User: Which surface of Daphnia protein NATD1 does this 74-residue minibinder cover?

Target: MNCSSHREFVMEELEVHHDHENSKFCIKLDDENEAVLVYEKKQGMIDMYHTEVPMGYTGRGIAGLLAKAAFDHAVEKEMKMKLSCTYLHNYLHNSLKDDTKEKYLKFVIQ

Starting binder: GLSSEEQLEKDMKNFLRAFLKEKGLSLNNSFEEIYEKAKKSDNFTEFGAYFPDEEALKEKLREVKEKLKKEQNQ

Co-folded model of the target and the binder:
């Protein structure tokens, strides 16, 4: 079961934490690195304006975990979302199946 | 220290190797076919945070593909 005590990174073990105090969704990657999606809440709306995965961890789908968590949160809370972050705009429009995309698009504003 | 550009390029090389294997493609496939499939991957669009627009990201992927092809032939 425990094949290695030195595993540094396993996608299946990543957990998205919603840091309400600092208006971000984050994933701790190691002792020094954290991936983040940062937002600003306004009345009835959430502006998701920055998504960043540290270099060395990029290209593995980590930002997609953040995006899913943030979009699901907005849908659950019935909040409109503004996608000021270019990554999130591209993720929504290019990376999702049609039914999932339609679900989120109902909440997206300019 | 290690250049941020070099670290990002290493990440993109790793992405492209894994992506080509996943899709049954190779470095000999046209860049346009590779790019059209890559832009639908959230692993690829993740890199967008480091580029000013889609064209800059696309051109970087083209550069990385050519570098991998040269490395393979050496």
């Amino acid at each position: 079961m425990n094949c290695s005590s030195h595993r540094e990174f396993v996608m299946e073990e990543l957990e998205v934490h919603h840091d309400h105090e600092n208006s971000k969704f984050c994933i701790k990657l190691d002792d020094e690195n954290e991936a983040v999606l940062v937002y600003e809440k306004k009345q009835g709306m959430i502006d998701m304006y920055h998504t960043e995965v540290p270099m060395g961890y990029t290209g593995r789908g980590i930002a997609g975990l953040l995006a899913k968590a943030a979009f699901d949160h907005a849908v659950e809370k019935e909040m409109k979302m503004k996608l000021s972050c270019t990554y999130l705009h591209n993720y929504l429009h290019n990376s999702l199946k049609d039914d999932t995309k339609e679900k989120y698009l109902k909440f997206v504003i300019q | 220290g290690l250049s941020s550009e070099e670290q990002l390029e290493k990440d993109m090389k790793n992405f492209l190797r894994a992506f080509l294997k996943e899709k049954g493609l190779s470095l000999n496939n046209s860049f346009e076919e590779i790019y059209e499939k890559a832009k639908k991957s959230d692993n690829f669009t993740e890199f967008g945070a480091y580029f000013p627009d889609e064209e800059a990201l696309k051109e970087k992927l083209r550069e990385v593909k050519e570098k991998l092809k040269k490395e393979q032939n050496q």

Advisor: It covers the target's glycine-rich loop from Val53 to Gly61, the strand and helix flanking it, and a helix bearing Tyr87, Asn90 and Tyr91. All structures and binding changes here are computed predictions, not observations. Each step is compared with the incumbent, the best design so far.

User: How do Phe15Arg and Asn43His together look for binding?

Advisor: Very poor; predicted binding deteriorates sharply. Binder Asn43 hydrogen-bonds to the backbone of target Gly59 and Gly61, while binder Phe15 grazes Gly59. The variant has no reliable pose, and neither swap can be blamed individually.

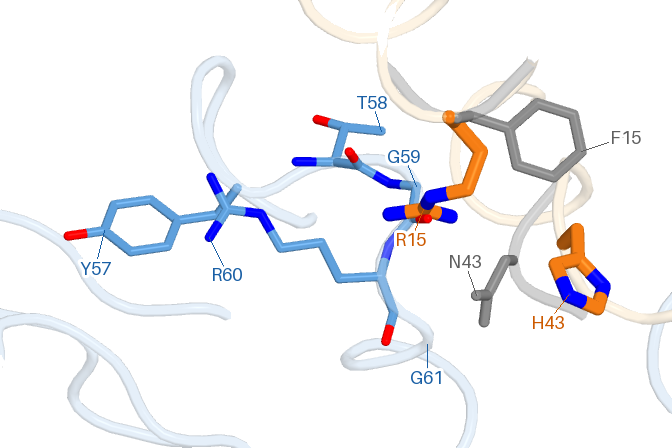
Phe15Arg and Asn43His overlaid on the earlier pose, with old side chains gray, new ones orange and target Tyr57 to Gly61 blue. In every panel, a dashed line is a polar contact in that particular model; some don't hold up in repeat predictions, and the text doesn't count them.

User: Suppose Gln7Met and Asp11Asn are present. Is this a poorer binder?

Advisor: Yes, a poorer one is predicted. Binder Gln7 rests on target Met55, and binder Asp11 hydrogen-bonds to target Gly56 and Thr58. Removing aspartate's charge may weaken those bonds, but the swaps come together and the new pose is uncertain.

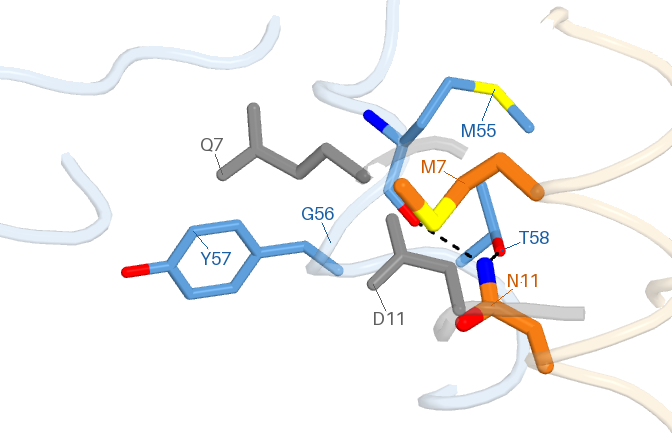
Gln7Met and Asp11Asn beside target Met55 to Thr58.

User: Is Glu46Asp a gain or a loss?

Advisor: A large predicted loss. Binder Glu46 hydrogen-bonds to the backbone of target Gly59, Gly61, Ile62 and Ala63, where the loop enters a helix. Such sites expose backbone NH groups that suit a carboxylate. Aspartate, one carbon shorter, probably cannot reach as well, and no dependable pose emerges.

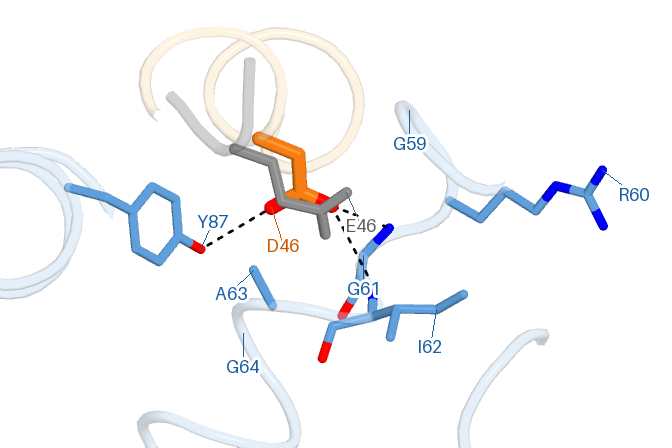
Glu46Asp with target Gly59 to Gly64 and Tyr87.

User: How does Phe47Asn look?

Advisor: Poor; modelled binding falls steeply. Binder Phe47 lies against target Thr58 and Gly59. Glycine leaves its backbone accessible to a flat ring, which small, polar asparagine presumably cannot replace. The variant's placement is unresolved.

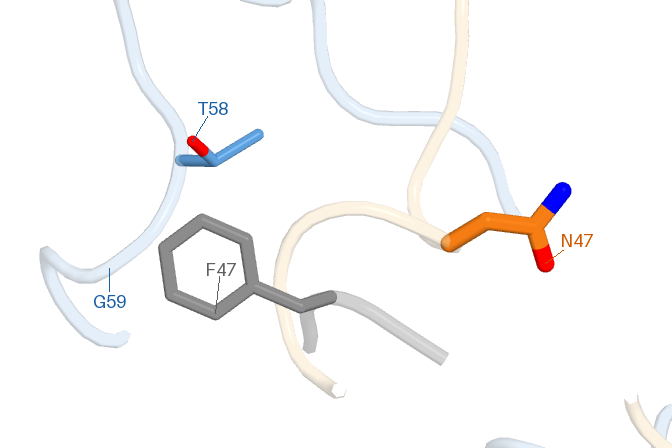
Phe47Asn beside target Thr58 and Gly59.

User: With Lys40Arg, does the design become a poorer binder?

Advisor: Yes, much poorer in the prediction. Binder Lys40 only brushes target Asn94, and arginine keeps the charge, yet the variant cannot be placed confidently. The contacts do not explain this.

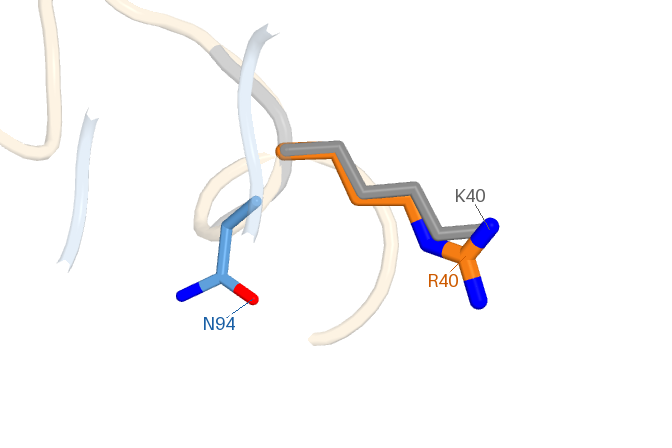
Lys40Arg overlaid on the earlier pose near target Asn94.

User: Is Asn43Glu a gain or a loss?

Advisor: A predicted gain, making this the incumbent. Binder Glu43 still sits against target Gly59 and Arg60, though asparagine's backbone hydrogen bonds disappear, as does a bond from binder Asp11 to target Thr58. Negative charge near Arg60 may more than compensate.

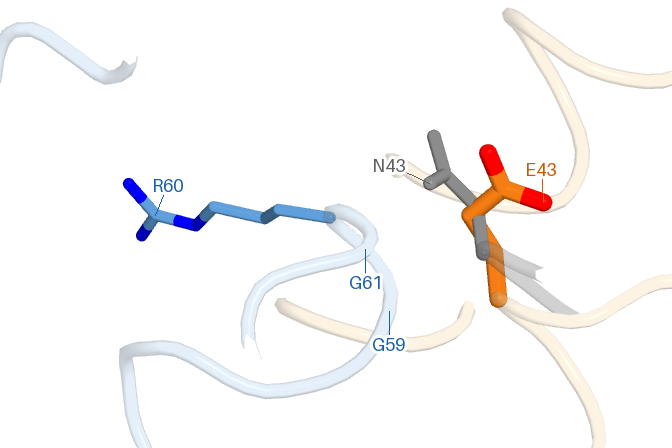
Asn43Glu beside target Gly59, Arg60 and Gly61.

User: How does Thr45Met look for binding?

Advisor: Very promising: computed binding improves greatly, and the swap is kept. In the incumbent, binder Thr45 contacts target Tyr87; methionine reaches both Tyr87 and Asn90. Its longer, flexible side chain plausibly covers this helix better.

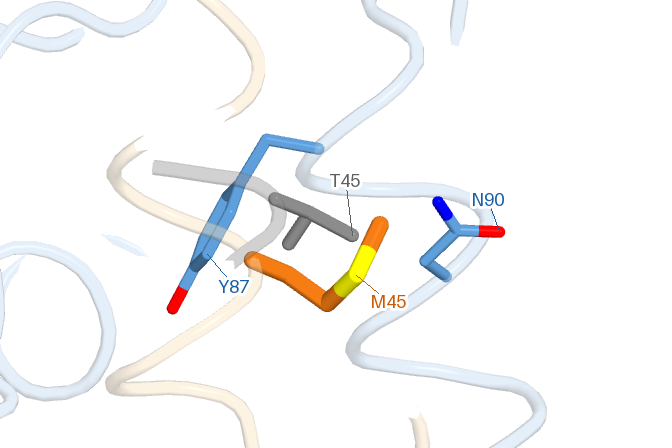
Thr45Met beside target Tyr87 and Asn90.

User: Suppose Gln7Phe is added. Is binding poorer?

Advisor: Yes, it is predicted to be, so Gln7 stays. This binder glutamine touches target Met55 and Gly56, whereas phenylalanine touches only Met55. A rigid ring may follow the loop less closely.

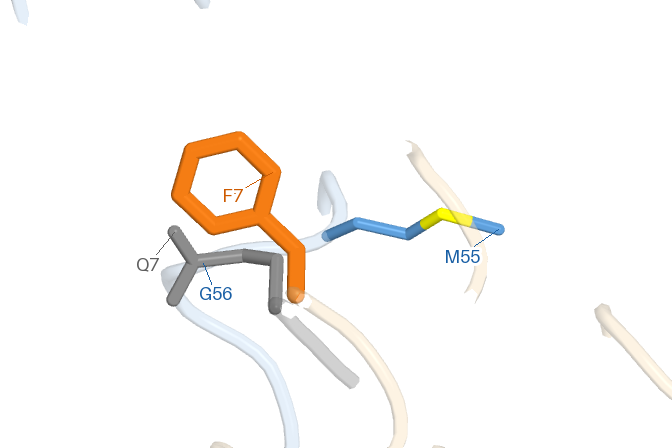
Gln7Phe beside target Met55 and Gly56.

User: Are Ser4Lys and Asp53Ser together a gain or a loss?

Advisor: A modelled gain, and both join the incumbent. Binder residue 4 meets target Met55 before and after, while binder residue 53 has no persistent target contact in either form. Lysine's length or the more positive overall charge might help, but neither swap is isolated.

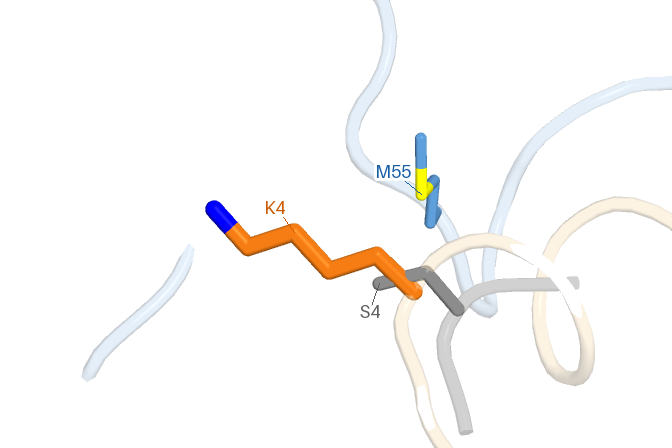
Ser4Lys beside target Met55.

User: How does Glu46Tyr look?

Advisor: Very poor; expected binding drops sharply. Binder Glu46 now hydrogen-bonds along the target backbone from Gly59 to Ala63, and tyrosine yields no trustworthy pose. Together with the aspartate result, this suggests that both charge and fit matter here.

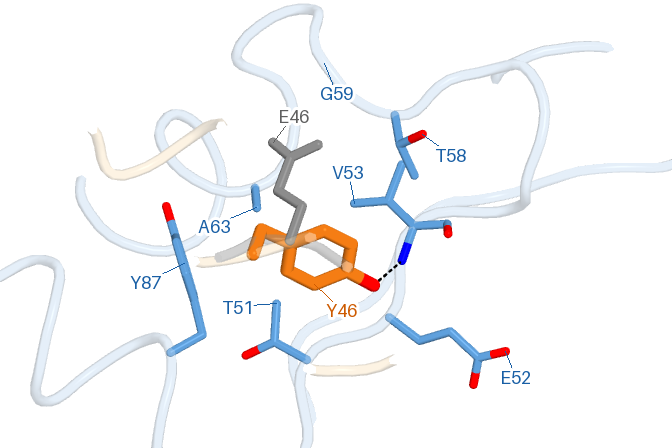
Glu46Tyr with target Val53, Thr58, Gly59, Ala63 and Tyr87.

User: Suppose Lys40Ile and Phe47Tyr are present. Is the binder poorer?

Advisor: Yes, far poorer by prediction, with no settled pose. Binder Lys40 skims target Asn90, Asn94 and Ser95, while binder Phe47 covers target Thr58 and Gly59. The added hydroxyl might crowd the loop, but either swap could be responsible.

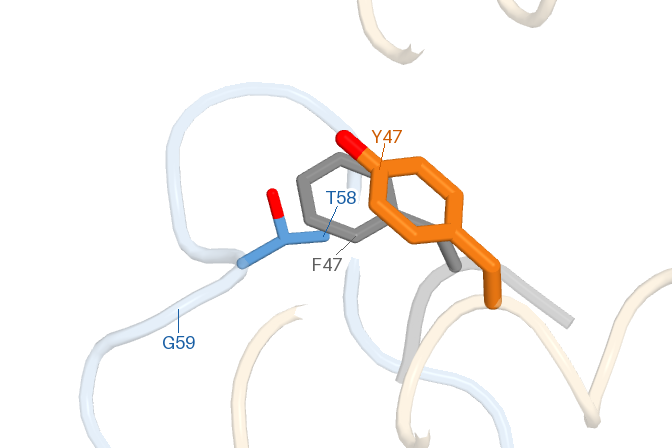
Phe47Tyr beside target Thr58 and Gly59.

User: Is Asp42Lys a gain or a loss?

Advisor: A large computed loss. Binder Asp42 hydrogen-bonds to target Tyr87 and nestles against it and Tyr91; lysine keeps only the Tyr91 contact. Binder Lys39 also loses its backbone bond to target Asn90, although binder Glu43 gains contact with target Gly61. A short hydrogen-bond acceptor seems better suited to these tyrosines.

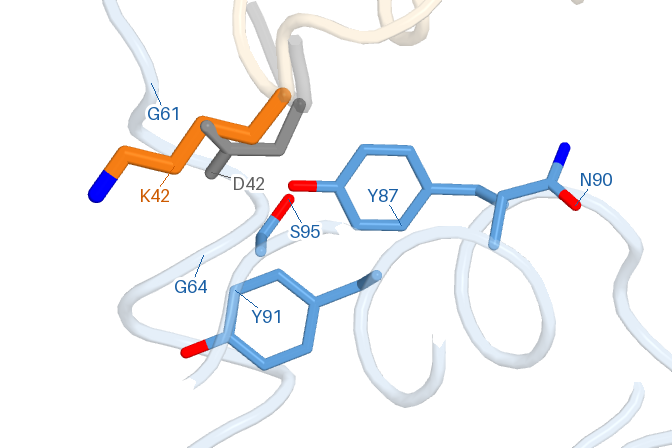
Asp42Lys with target Gly61, Tyr87, Asn90 and Tyr91.

User: How does Phe47Arg look for binding?

Advisor: Poor; predicted binding deteriorates greatly. The binder's ring on target Thr58 and Gly59 gives way to a flexible, charged chain with no reliable placement. As with asparagine, a polar replacement appears unsuitable.

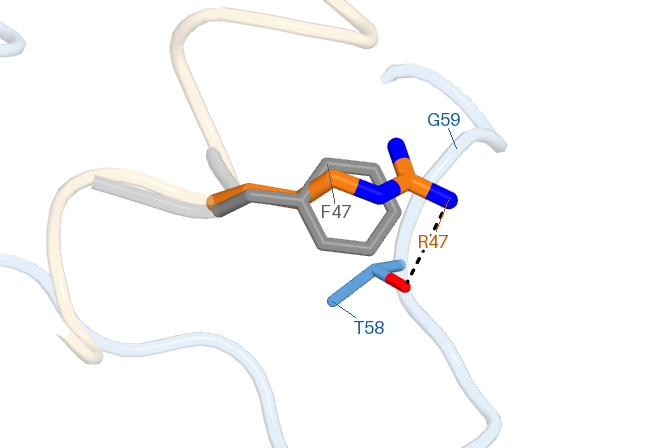
Phe47Arg beside target Thr58 and Gly59.

User: With Asp11His present, is this a poorer binder?

Advisor: Yes, a much poorer one is predicted. Binder Asp11 hydrogen-bonds to the backbone of target Gly56 and Thr58. Bulkier, mostly neutral histidine probably cannot reproduce that arrangement, though its pose is uncertain.

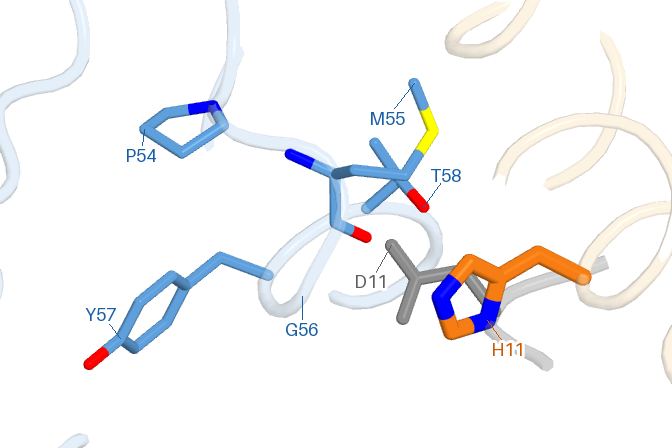
Asp11His beside target Pro54 to Thr58.

User: Is Ala49Pro a gain or a loss?

Advisor: A predicted gain, and it carries forward. Binder Ala49 grazes target Thr51 and Glu52, and proline only Thr51, while binder Glu43 picks up contact with target Gly61. Proline may adjust how its helix sits; its own contacts do not explain the gain.

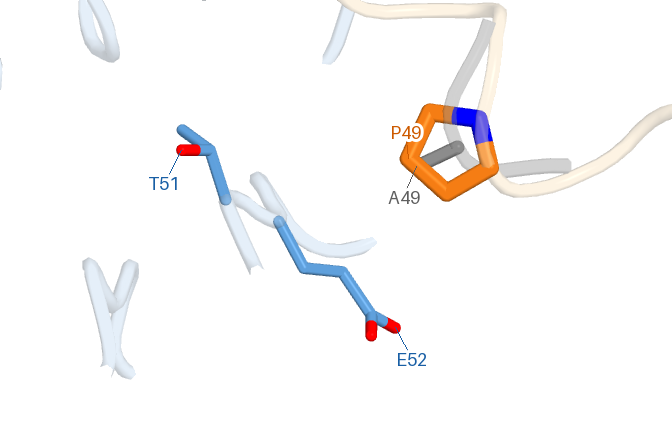
Ala49Pro beside target Thr51 and Glu52.

User: How does Glu43Asp look?

Advisor: Poor; modelled binding declines, so Glu43 stays. This binder glutamate lies along target Gly59, Arg60 and Gly61. Aspartate touches Gly59 and bonds to the Gly61 backbone but loses Arg60, and binder Lys40 loses its packing against target Asn94. With charge unchanged, reach seems to matter.

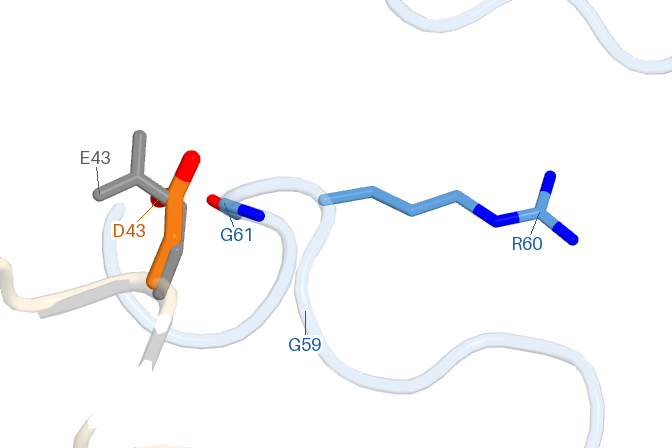
Glu43Asp beside target Gly59, Arg60 and Gly61.

User: Which design ranks highest overall?

Advisor: The one carrying Ser4Lys, Asn43Glu, Thr45Met, Ala49Pro and Asp53Ser. It is predicted to bind far better than the start, with a confidently modelled interface.

Final binder: GLSKEEQLEKDMKNFLRAFLKEKGLSLNNSFEEIYEKAKKSDEFMEFGPYFPSEEALKEKLREVKEKLKKEQNQ

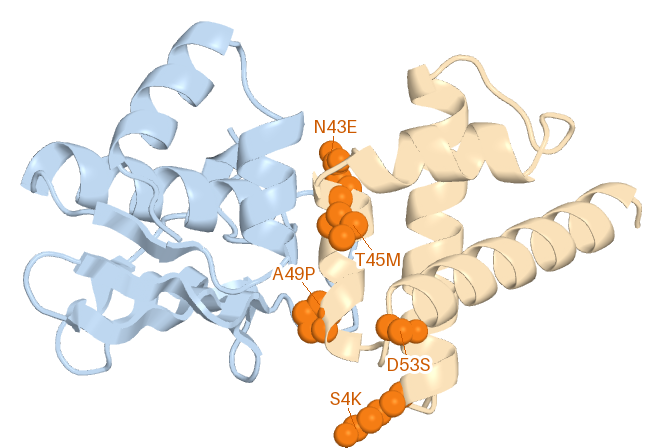
The whole final complex, with the target pale blue, the binder pale orange and side chains differing from the start as orange spheres.

User: What does this target want from a binder?

Advisor: The predictions favor carboxylates of suitable length along its glycine-rich loop: binder Glu46 at the loop-to-helix backbone, Asp11 by target Gly56, and Glu43 against target Arg60. They also favor binder Phe47 as a nonpolar ring over target Thr58 and Gly59. On the neighboring helix, they prefer a short acceptor, binder Asp42, at target Tyr87 and a flexible nonpolar chain, binder Met45, at target Asn90. Binder Tyr50 bonds to target Glu52 and Val53, and binder Leu8 touches target Met55, but neither is varied.

Elsewhere in the binder, Pro49, the Lys4 and Ser53 pair, and lysine over arginine at 40 are favored for unclear reasons. The predictions argue against shortening either interface glutamate, placing rings at 7, 11 or 46, reversing the charge at 42, or putting asparagine or arginine at 47.